# Substitutions in a minibinder against a FlgN family protein

The target was a bacterial protein of the FlgN family, and the sequence used may represent one domain of it.

Target sequence: MQEKKMDQLIQQLETYTECWKQFNYFVNLARTKKFGSEDEGQFLETKTVIVQQLESILASIEAGTPAKDEVLGLIGNAPSLRFLGEMNDSALRNLESQWHKLYIGWHSVLGQLKVQRQHLESKTIFGSMFEKKK

Starting minibinder, 77 residues: SEEEIAIQGKEYRDAYDKLRAQGYSSSEFAEILLQPGEEPLLYFLSGLPREEAERFLRENGIDLDVDEALRRLAALQ

In silico complex, binder last:
């Protein structure tokens, strides 16, 4: 039961890190200035998913980082592909740096969950070995 | 800004050590660094002893010289 909940959270975070990769794809697309209204819609959808899942994930992991304010700050600094495409190079590099720190932070959380999951599995296997010794 | 480079390099080094302790492979970390663009890789390499930086590049098949990486990082400033 605890293992099932942890597996679901790990899957949620793996999907979440993919959304974060998709966000960065759009930031780079904006840099090319070759995008249209469909791309804007997909970018908005990506940001919406990141924000919508944030509270649920933060409540489940209790890690303290990544910080909610940092995520919302990044999202707020990227209102559209058009806005990103009009940013100067220094400002866009700063936004990408903020993104990368958060992205690594999510991978750190995911890695910690996987370690905890392995620990939980080891305890279950160990318990089974005691039962079999009968 | 040499100070910024030193701070960022240390942060990536610390992240690497943490992820490796959590079971991430060197190649998994390299994939995270190269999402997309090379700036995170350049900062990471700047925070490593030369031999470790060369090992990381070799292990991950990255065709980049450490001295060239540091020159590129300096040029971004």
């Amino acid at each position: 039961m605890q293992e099932k909940k942890m597996d679901q959270l790990i899957q949620q975070l793996e999907t979440y890190t993919e959304c974060w990769k998709q966000f960065n794809y759009f930031v780079n697309l904006a840099r090319t200035k070759k995008f249209g209204s469909e791309d804007e819609g997909q970018f908005l959808e990506t940001k919406t998913v990141i924000v919508q899942q944030l509270e649920s994930i933060l409540a489940s992991i209790e890690a303290g980082t990544p910080a909610k304010d940092e995520v919302l700050g990044l999202i707020g600094n990227a209102p559209s592909l058009r806005f990103l495409g009009e940013m100067n190079d220094s400002a866009l590099r700063n936004l990408e740096s903020q993104w990368h720190k958060l992205y690594i932070g999510w991978h750190s959380v995911l890695g910690q969950l996987k370690v905890q999951r392995q620990h939980l599995e080891s305890k279950t296997i160990f318990g089974s070995m005691f039962e079999k010794k009968k | 800004s040499e100070e910024e480079i030193a701070i960022q390099g240390k942060e990536y080094r610390d992240a690497y050590d943490k992820l490796r302790a959590q079971g991430y492979s060197s190649s998994e970390f390299a994939e995270i660094l190269l999402q997309p663009g090379e700036e995170p890789l350049l900062y990471f390499l700047s925070g490593l002893p030369r031999e470790e930086a060369e090992r990381f590049l070799r292990e991950n098949g990255i065709d980049l010289d450490v001295d060239e990486a540091l020159r590129r990082l300096a040029a971004l400033q």

The site was a helical surface. The starting binder lay across the target's W99, H100, Y103, I104, H107 and S108, and also formed salt bridges with its R93 and K101. Every structure and binding outcome here was computed, and nothing was measured. Each step made one substitution in the binder and compared the result with the reference, meaning the best design up to that point.

## Step 1: Y24→F

The binder's Y24, in a loop, rested against the target's H107 and hydrogen-bonded to both its side chain and its backbone. With phenylalanine there, the design ranked lower. The variant could not be placed reliably on the target. Since phenylalanine keeps the ring and lacks only the hydroxyl, lost hydrogen bonding was the likely cause.

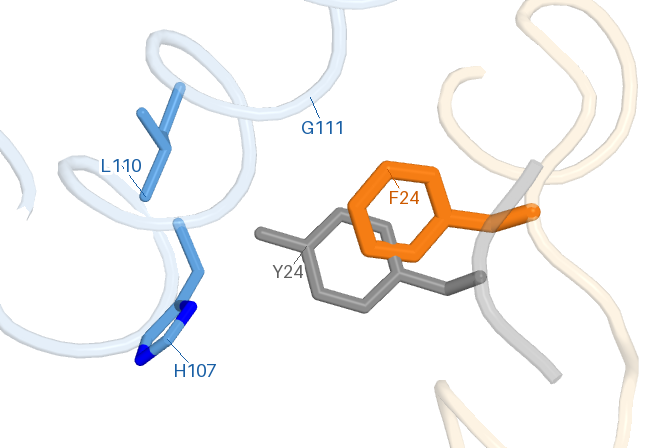
Y24→F beside the target's H107, L110 and G111, with the old side chain in gray, the new one in orange and target residues in blue. In every panel, a dashed line is a polar contact in that particular model; the text follows the consensus of the predictions, so the two can differ.

## Step 2: Y24→L

Leucine replaced the same tyrosine, the loop's partner for the target's H107. Computed binding went down, and no dependable bound arrangement emerged. Leucine offers hydrophobic surface without a ring or a polar tip, which suggested that nonpolar bulk was not enough beside this histidine.

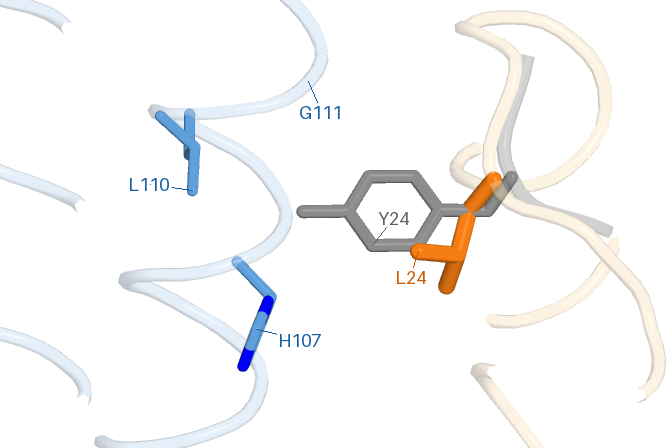
Y24→L, overlaid on the reference pose, with the target's H107, L110 and G111.

## Step 3: I32→M

In binder helix 2, I32 lay against the target's Y103, I104 and H107, while its backbone hydrogen-bonded to H100. A change to methionine was predicted to be damaging. The new contacts were uncertain. Methionine is also hydrophobic, but it is longer and more flexible, so the compact, branched shape of isoleucine may have mattered.

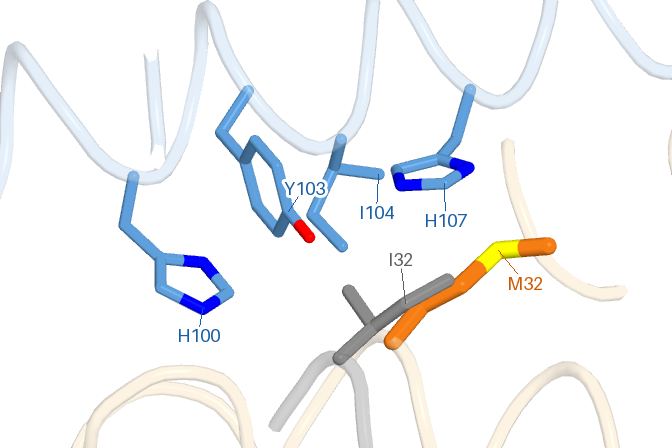
I32→M among the target's H100, Y103, I104 and H107.

## Step 4: P36→N

Asparagine took the place of P36, a helix 2 residue that only grazed the target's N24 and N28. The result was a poorer predicted binder with no well-defined position on the target. The proline's light contacts did not explain the loss.

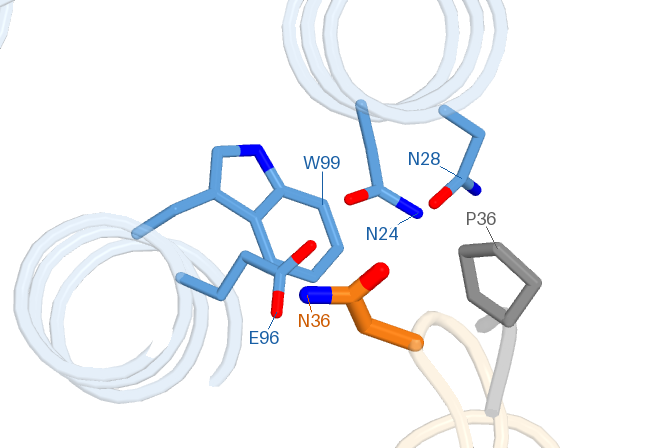
P36→N with the target's N24, N28, E96 and W99.

## Step 5: Y12→I

Y12, on binder helix 1, leaned on the target's I104 and was exchanged for isoleucine. This design ranked lower, and its interface could not be modelled with confidence. The shorter side chain perhaps failed to span the gap that the tyrosine ring had filled.

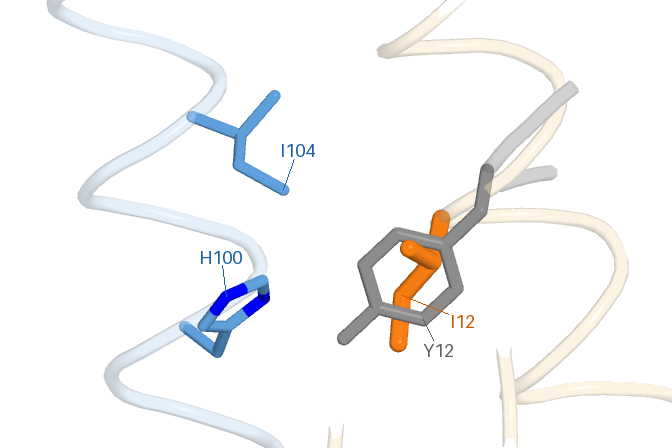
Y12→I near the target's H100 and I104.

## Step 6: Q8→V

Valine was substituted for Q8, which sat on helix 1 in faint contact with the target's S97 and K101. Computed binding fell, leaving no trustworthy picture of the complex. Valine is less suited to a helix than glutamine and its side chain cannot hydrogen-bond to polar neighbours, and either property might have contributed.

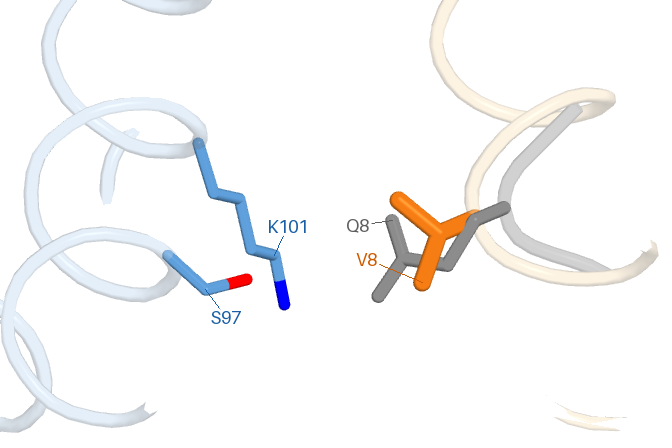
Q8→V opposite the target's S97 and K101.

## Step 7: L19→E

The helix 1 residue L19, nestled against the target's H107 and S108, became glutamate. The substitution was predicted to be damaging, and the binder's placement became uncertain. Covering a carboxylate at an interface strips away its water, a cost that probably went unrepaid in a spot previously filled by leucine.

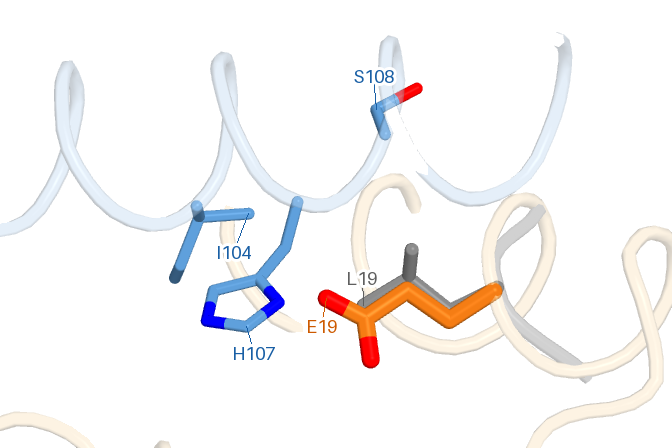
L19→E, overlaid on the reference pose, with the target's I104, H107 and S108.

## Step 8: Y12→N

Asparagine was put in place of Y12, which had been lying against the target's I104. The variant ranked below the reference and gave no reliable contacts to inspect. With both a smaller hydrophobic residue and a smaller polar one falling short, the size and flat face of tyrosine seemed to be the useful features.

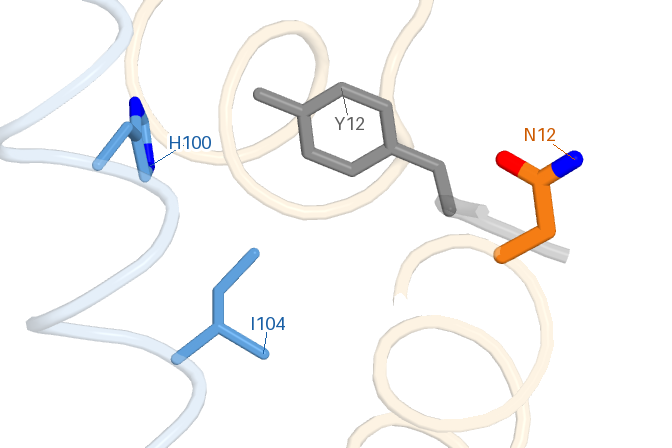
Y12→N, overlaid on the reference pose, with the target's H100 and I104.

## Step 9: P36→D

P36, just within reach of the target's N24 and N28, was changed to aspartate. Computed binding went down, and the bound geometry was left unresolved. Aspartate and asparagine have similar shapes and both lost ground, so the negative charge was unlikely to be the whole explanation.

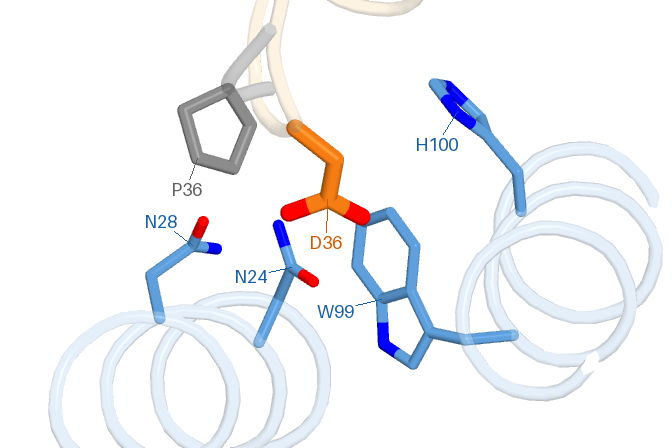
P36→D, overlaid on the reference pose, with the target's N24, N28, W99 and H100.

## Step 10: E11→R

On helix 1, E11 formed a salt bridge with the target's K101. Reversing its charge with arginine gave a poorer predicted binder. Although the arginine's contacts could not be established, a plausible reading was that an attractive pair had been traded for neighbouring positive charges.

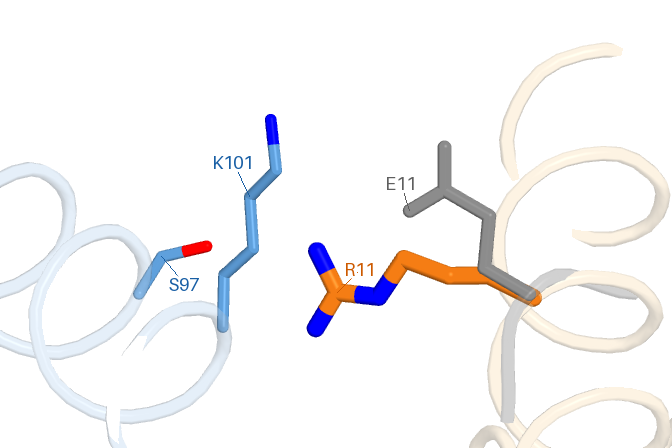
E11→R facing the target's S97 and K101.

## Step 11: Q8→Y

Tyrosine replaced Q8, the glutamine that brushed the target's S97 and K101. The design ranked lower and lacked a convincing docked position. The glutamine's sparse contacts gave little explanation, though a rigid ring may have suited this polar patch less well than a flexible amide.

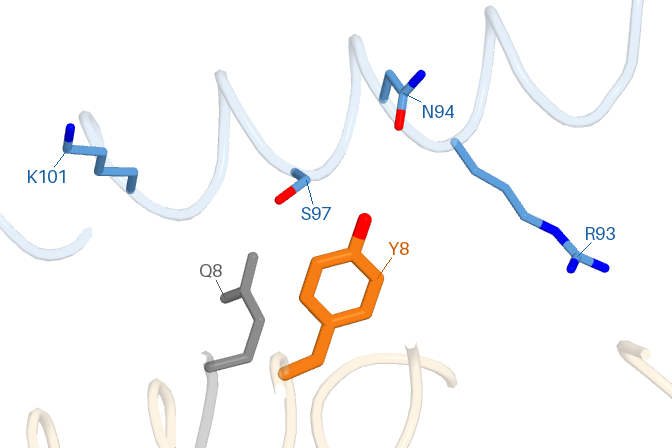
Q8→Y with the target's R93, N94, S97 and K101.

## Step 12: Q35→M

The reference was still the starting design. Its Q35, in helix 2, lay against the target's W99 and Y103 and made a backbone hydrogen bond to N24. With methionine at this position the design ranked far higher, and it became the new reference.

M35 stayed against W99 and Y103 and also reached the target's K21, while the hydrogen bond to N24 was no longer seen. Methionine is about as long as glutamine but ends in a nonpolar thioether. That probably made a better partner for the aromatic rings, and avoided the cost of taking an amide out of water.

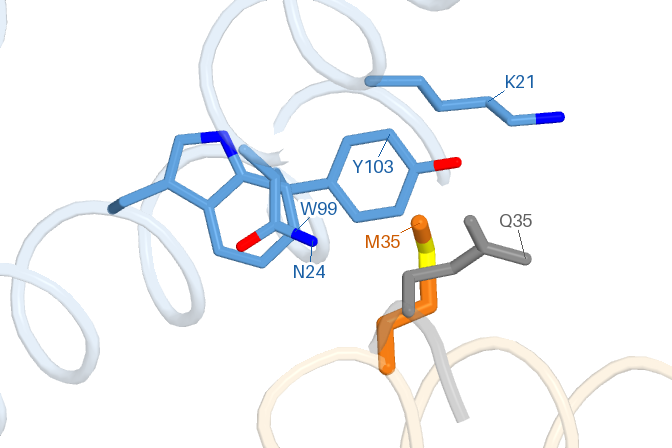
Q35→M among the target's K21, N24, W99 and Y103.

## Step 13: I32→E

In the reference carrying M35, I32 contacted the target's Y103 and H107 and kept its backbone hydrogen bond to H100. Glutamate here was predicted to be severely damaging. No reliable complex was obtained. The backbone could in principle still have made its bond, so the likelier problem was a charged side chain in a place that favored hydrophobic packing.

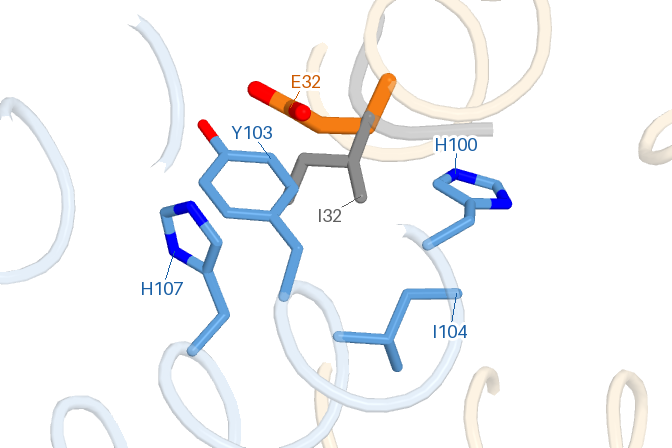
I32→E, overlaid on the reference pose, with the target's H100, Y103, I104 and H107.

## Step 14: L19→T

Threonine was substituted for L19, which still sat against the target's H107 and S108. Computed binding dropped sharply, and the model did not settle on a credible interface. Threonine is shorter, more polar and less favorable in a helix. Together with the glutamate result, this pointed to a need for leucine's nonpolar bulk.

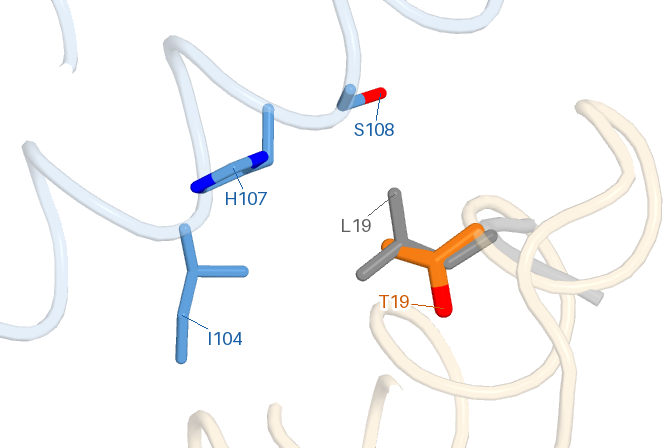
L19→T, overlaid on the reference pose, with the target's I104, H107 and S108.

## Step 15: P36→G

P36, which in this reference rested on the target's H100, was replaced by glycine. The variant was a far better predicted binder and was carried forward as the reference, now with both M35 and G36.

G36 itself only skimmed the target's W99 and H100, but the backbone of the binder's L33 gained a hydrogen bond to H100. Removing the proline ring may have given the histidine room, or let helix 2 adjust toward it. The benefit thus appeared to come through a neighbouring residue.

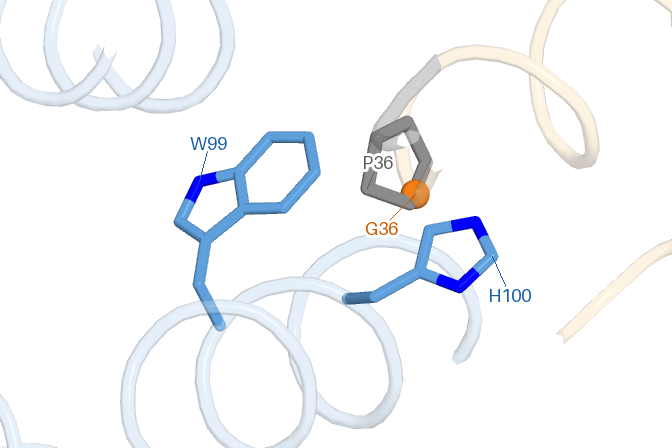
P36→G beside the target's W99 and H100.

## Step 16: G36→Q

Glutamine was introduced at G36, which had only slight contact with the target's W99 and H100. The design ranked far lower, so glycine was retained.

Q36 hydrogen-bonded to the target's N24 and pressed against E96, W99 and H100. Elsewhere, the binder's Y12 gained a hydrogen bond to H100, and the L33 backbone lost its own. The added contacts did not pay off, possibly because the side chain disturbed the close fit between H100 and the helix 2 backbone.

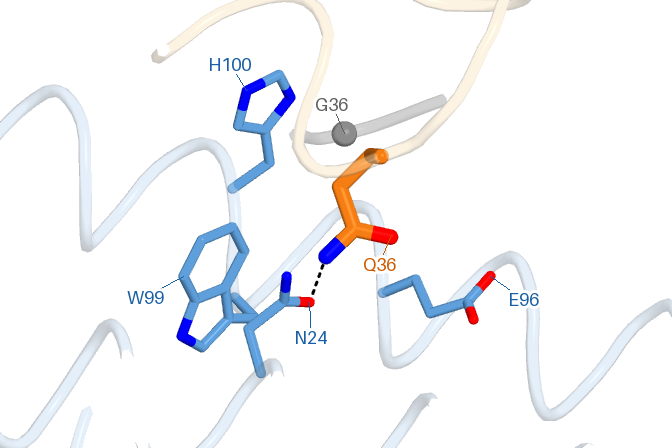
G36→Q with the target's N24, E96, W99 and H100.

## Step 17: Q8→W

In the reference with M35 and G36, Q8 formed a hydrogen bond to the target's K101. When tryptophan replaced it, computed binding went down. W8 found no consistent partner on the target, so the substitution apparently gave up a polar interaction without gaining any packing from the larger ring.

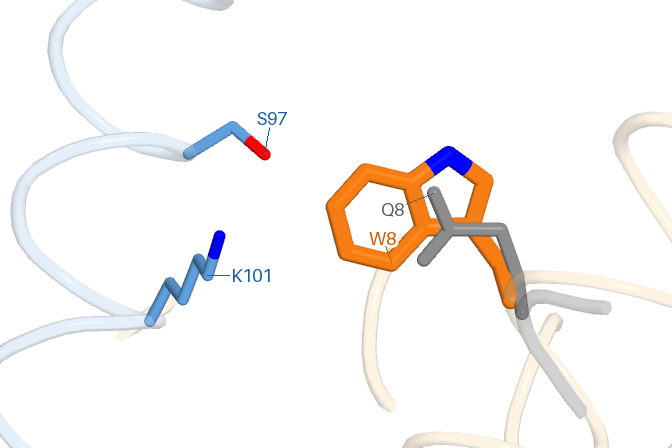
Q8→W near the target's S97 and K101.

## Step 18: Y24→Q

The loop residue Y24, still lying against the target's H107 and hydrogen-bonded to its side chain and backbone, was changed to glutamine. This made a much poorer predicted binder. Q24 kept only marginal contact with H107. Glutamine can form hydrogen bonds, but it presumably lacked the reach and rigidity with which the tyrosine ring positioned its hydroxyl.

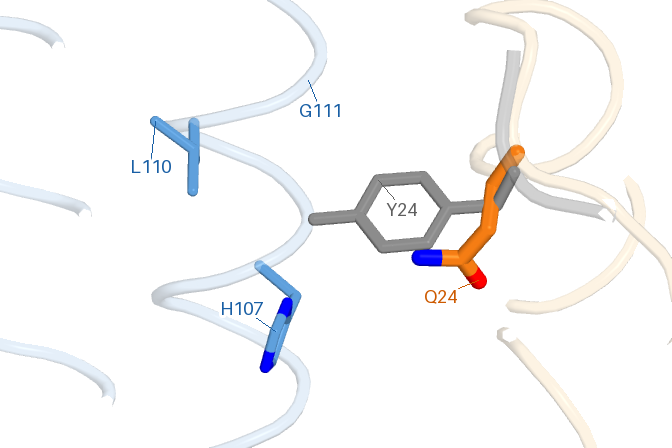
Y24→Q beside the target's H107, L110 and G111.

## The final design

The best design overall was the one from step 15, carrying Q35→M and P36→G. It ranked far higher than the starting binder, and its interface was predicted with confidence.

Final sequence: SEEEIAIQGKEYRDAYDKLRAQGYSSSEFAEILLMGGEEPLLYFLSGLPREEAERFLRENGIDLDVDEALRRLAALQ

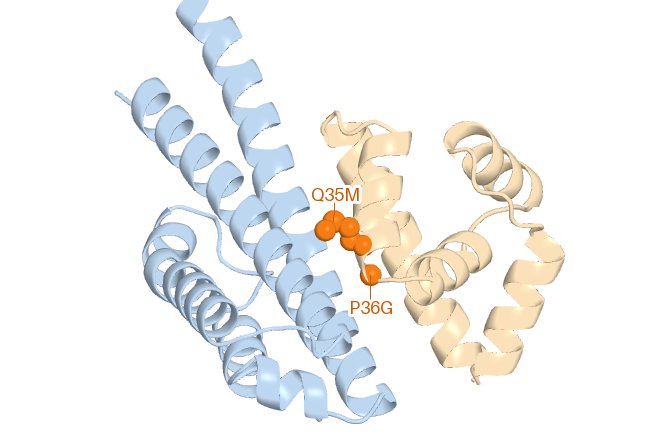
The whole final complex, with the target in pale blue, the binder in pale orange and the substituted positions, M35 and G36, as orange spheres.

## What the predictions favored against this target

On binder helix 2, the predictions favored hydrophobic side chains against the target's aromatic residues. Methionine at position 35 suited the patch formed by the target's K21, W99 and Y103, and isoleucine at 32 suited Y103 and H107 better than methionine or glutamate did. Position 36 did best as glycine, with the backbones of I32 and L33 hydrogen-bonded to the target's H100. Proline and glutamine ranked far below glycine, while asparagine and aspartate, tried only alongside Q35, ranked below proline.

Around the target's H107 and S108, the preferred binder residues were leucine at 19 and tyrosine at 24, where both ring and hydroxyl seemed necessary. Tyrosine at 12 covered the target's I104, and glutamine at 8 and glutamate at 11 supplied polar and acidic partners for K101. The binder's K18, Q22 and P40 also contacted the target but were never varied.

The predictions argued against charged or small polar residues in the hydrophobic contacts, smaller replacements for either tyrosine, a positive charge facing the target's K101, and valine or a bulky aromatic at binder position 8. They also argued against filling position 36 merely to add contacts, since the target's H100 appeared to be best served by open space there.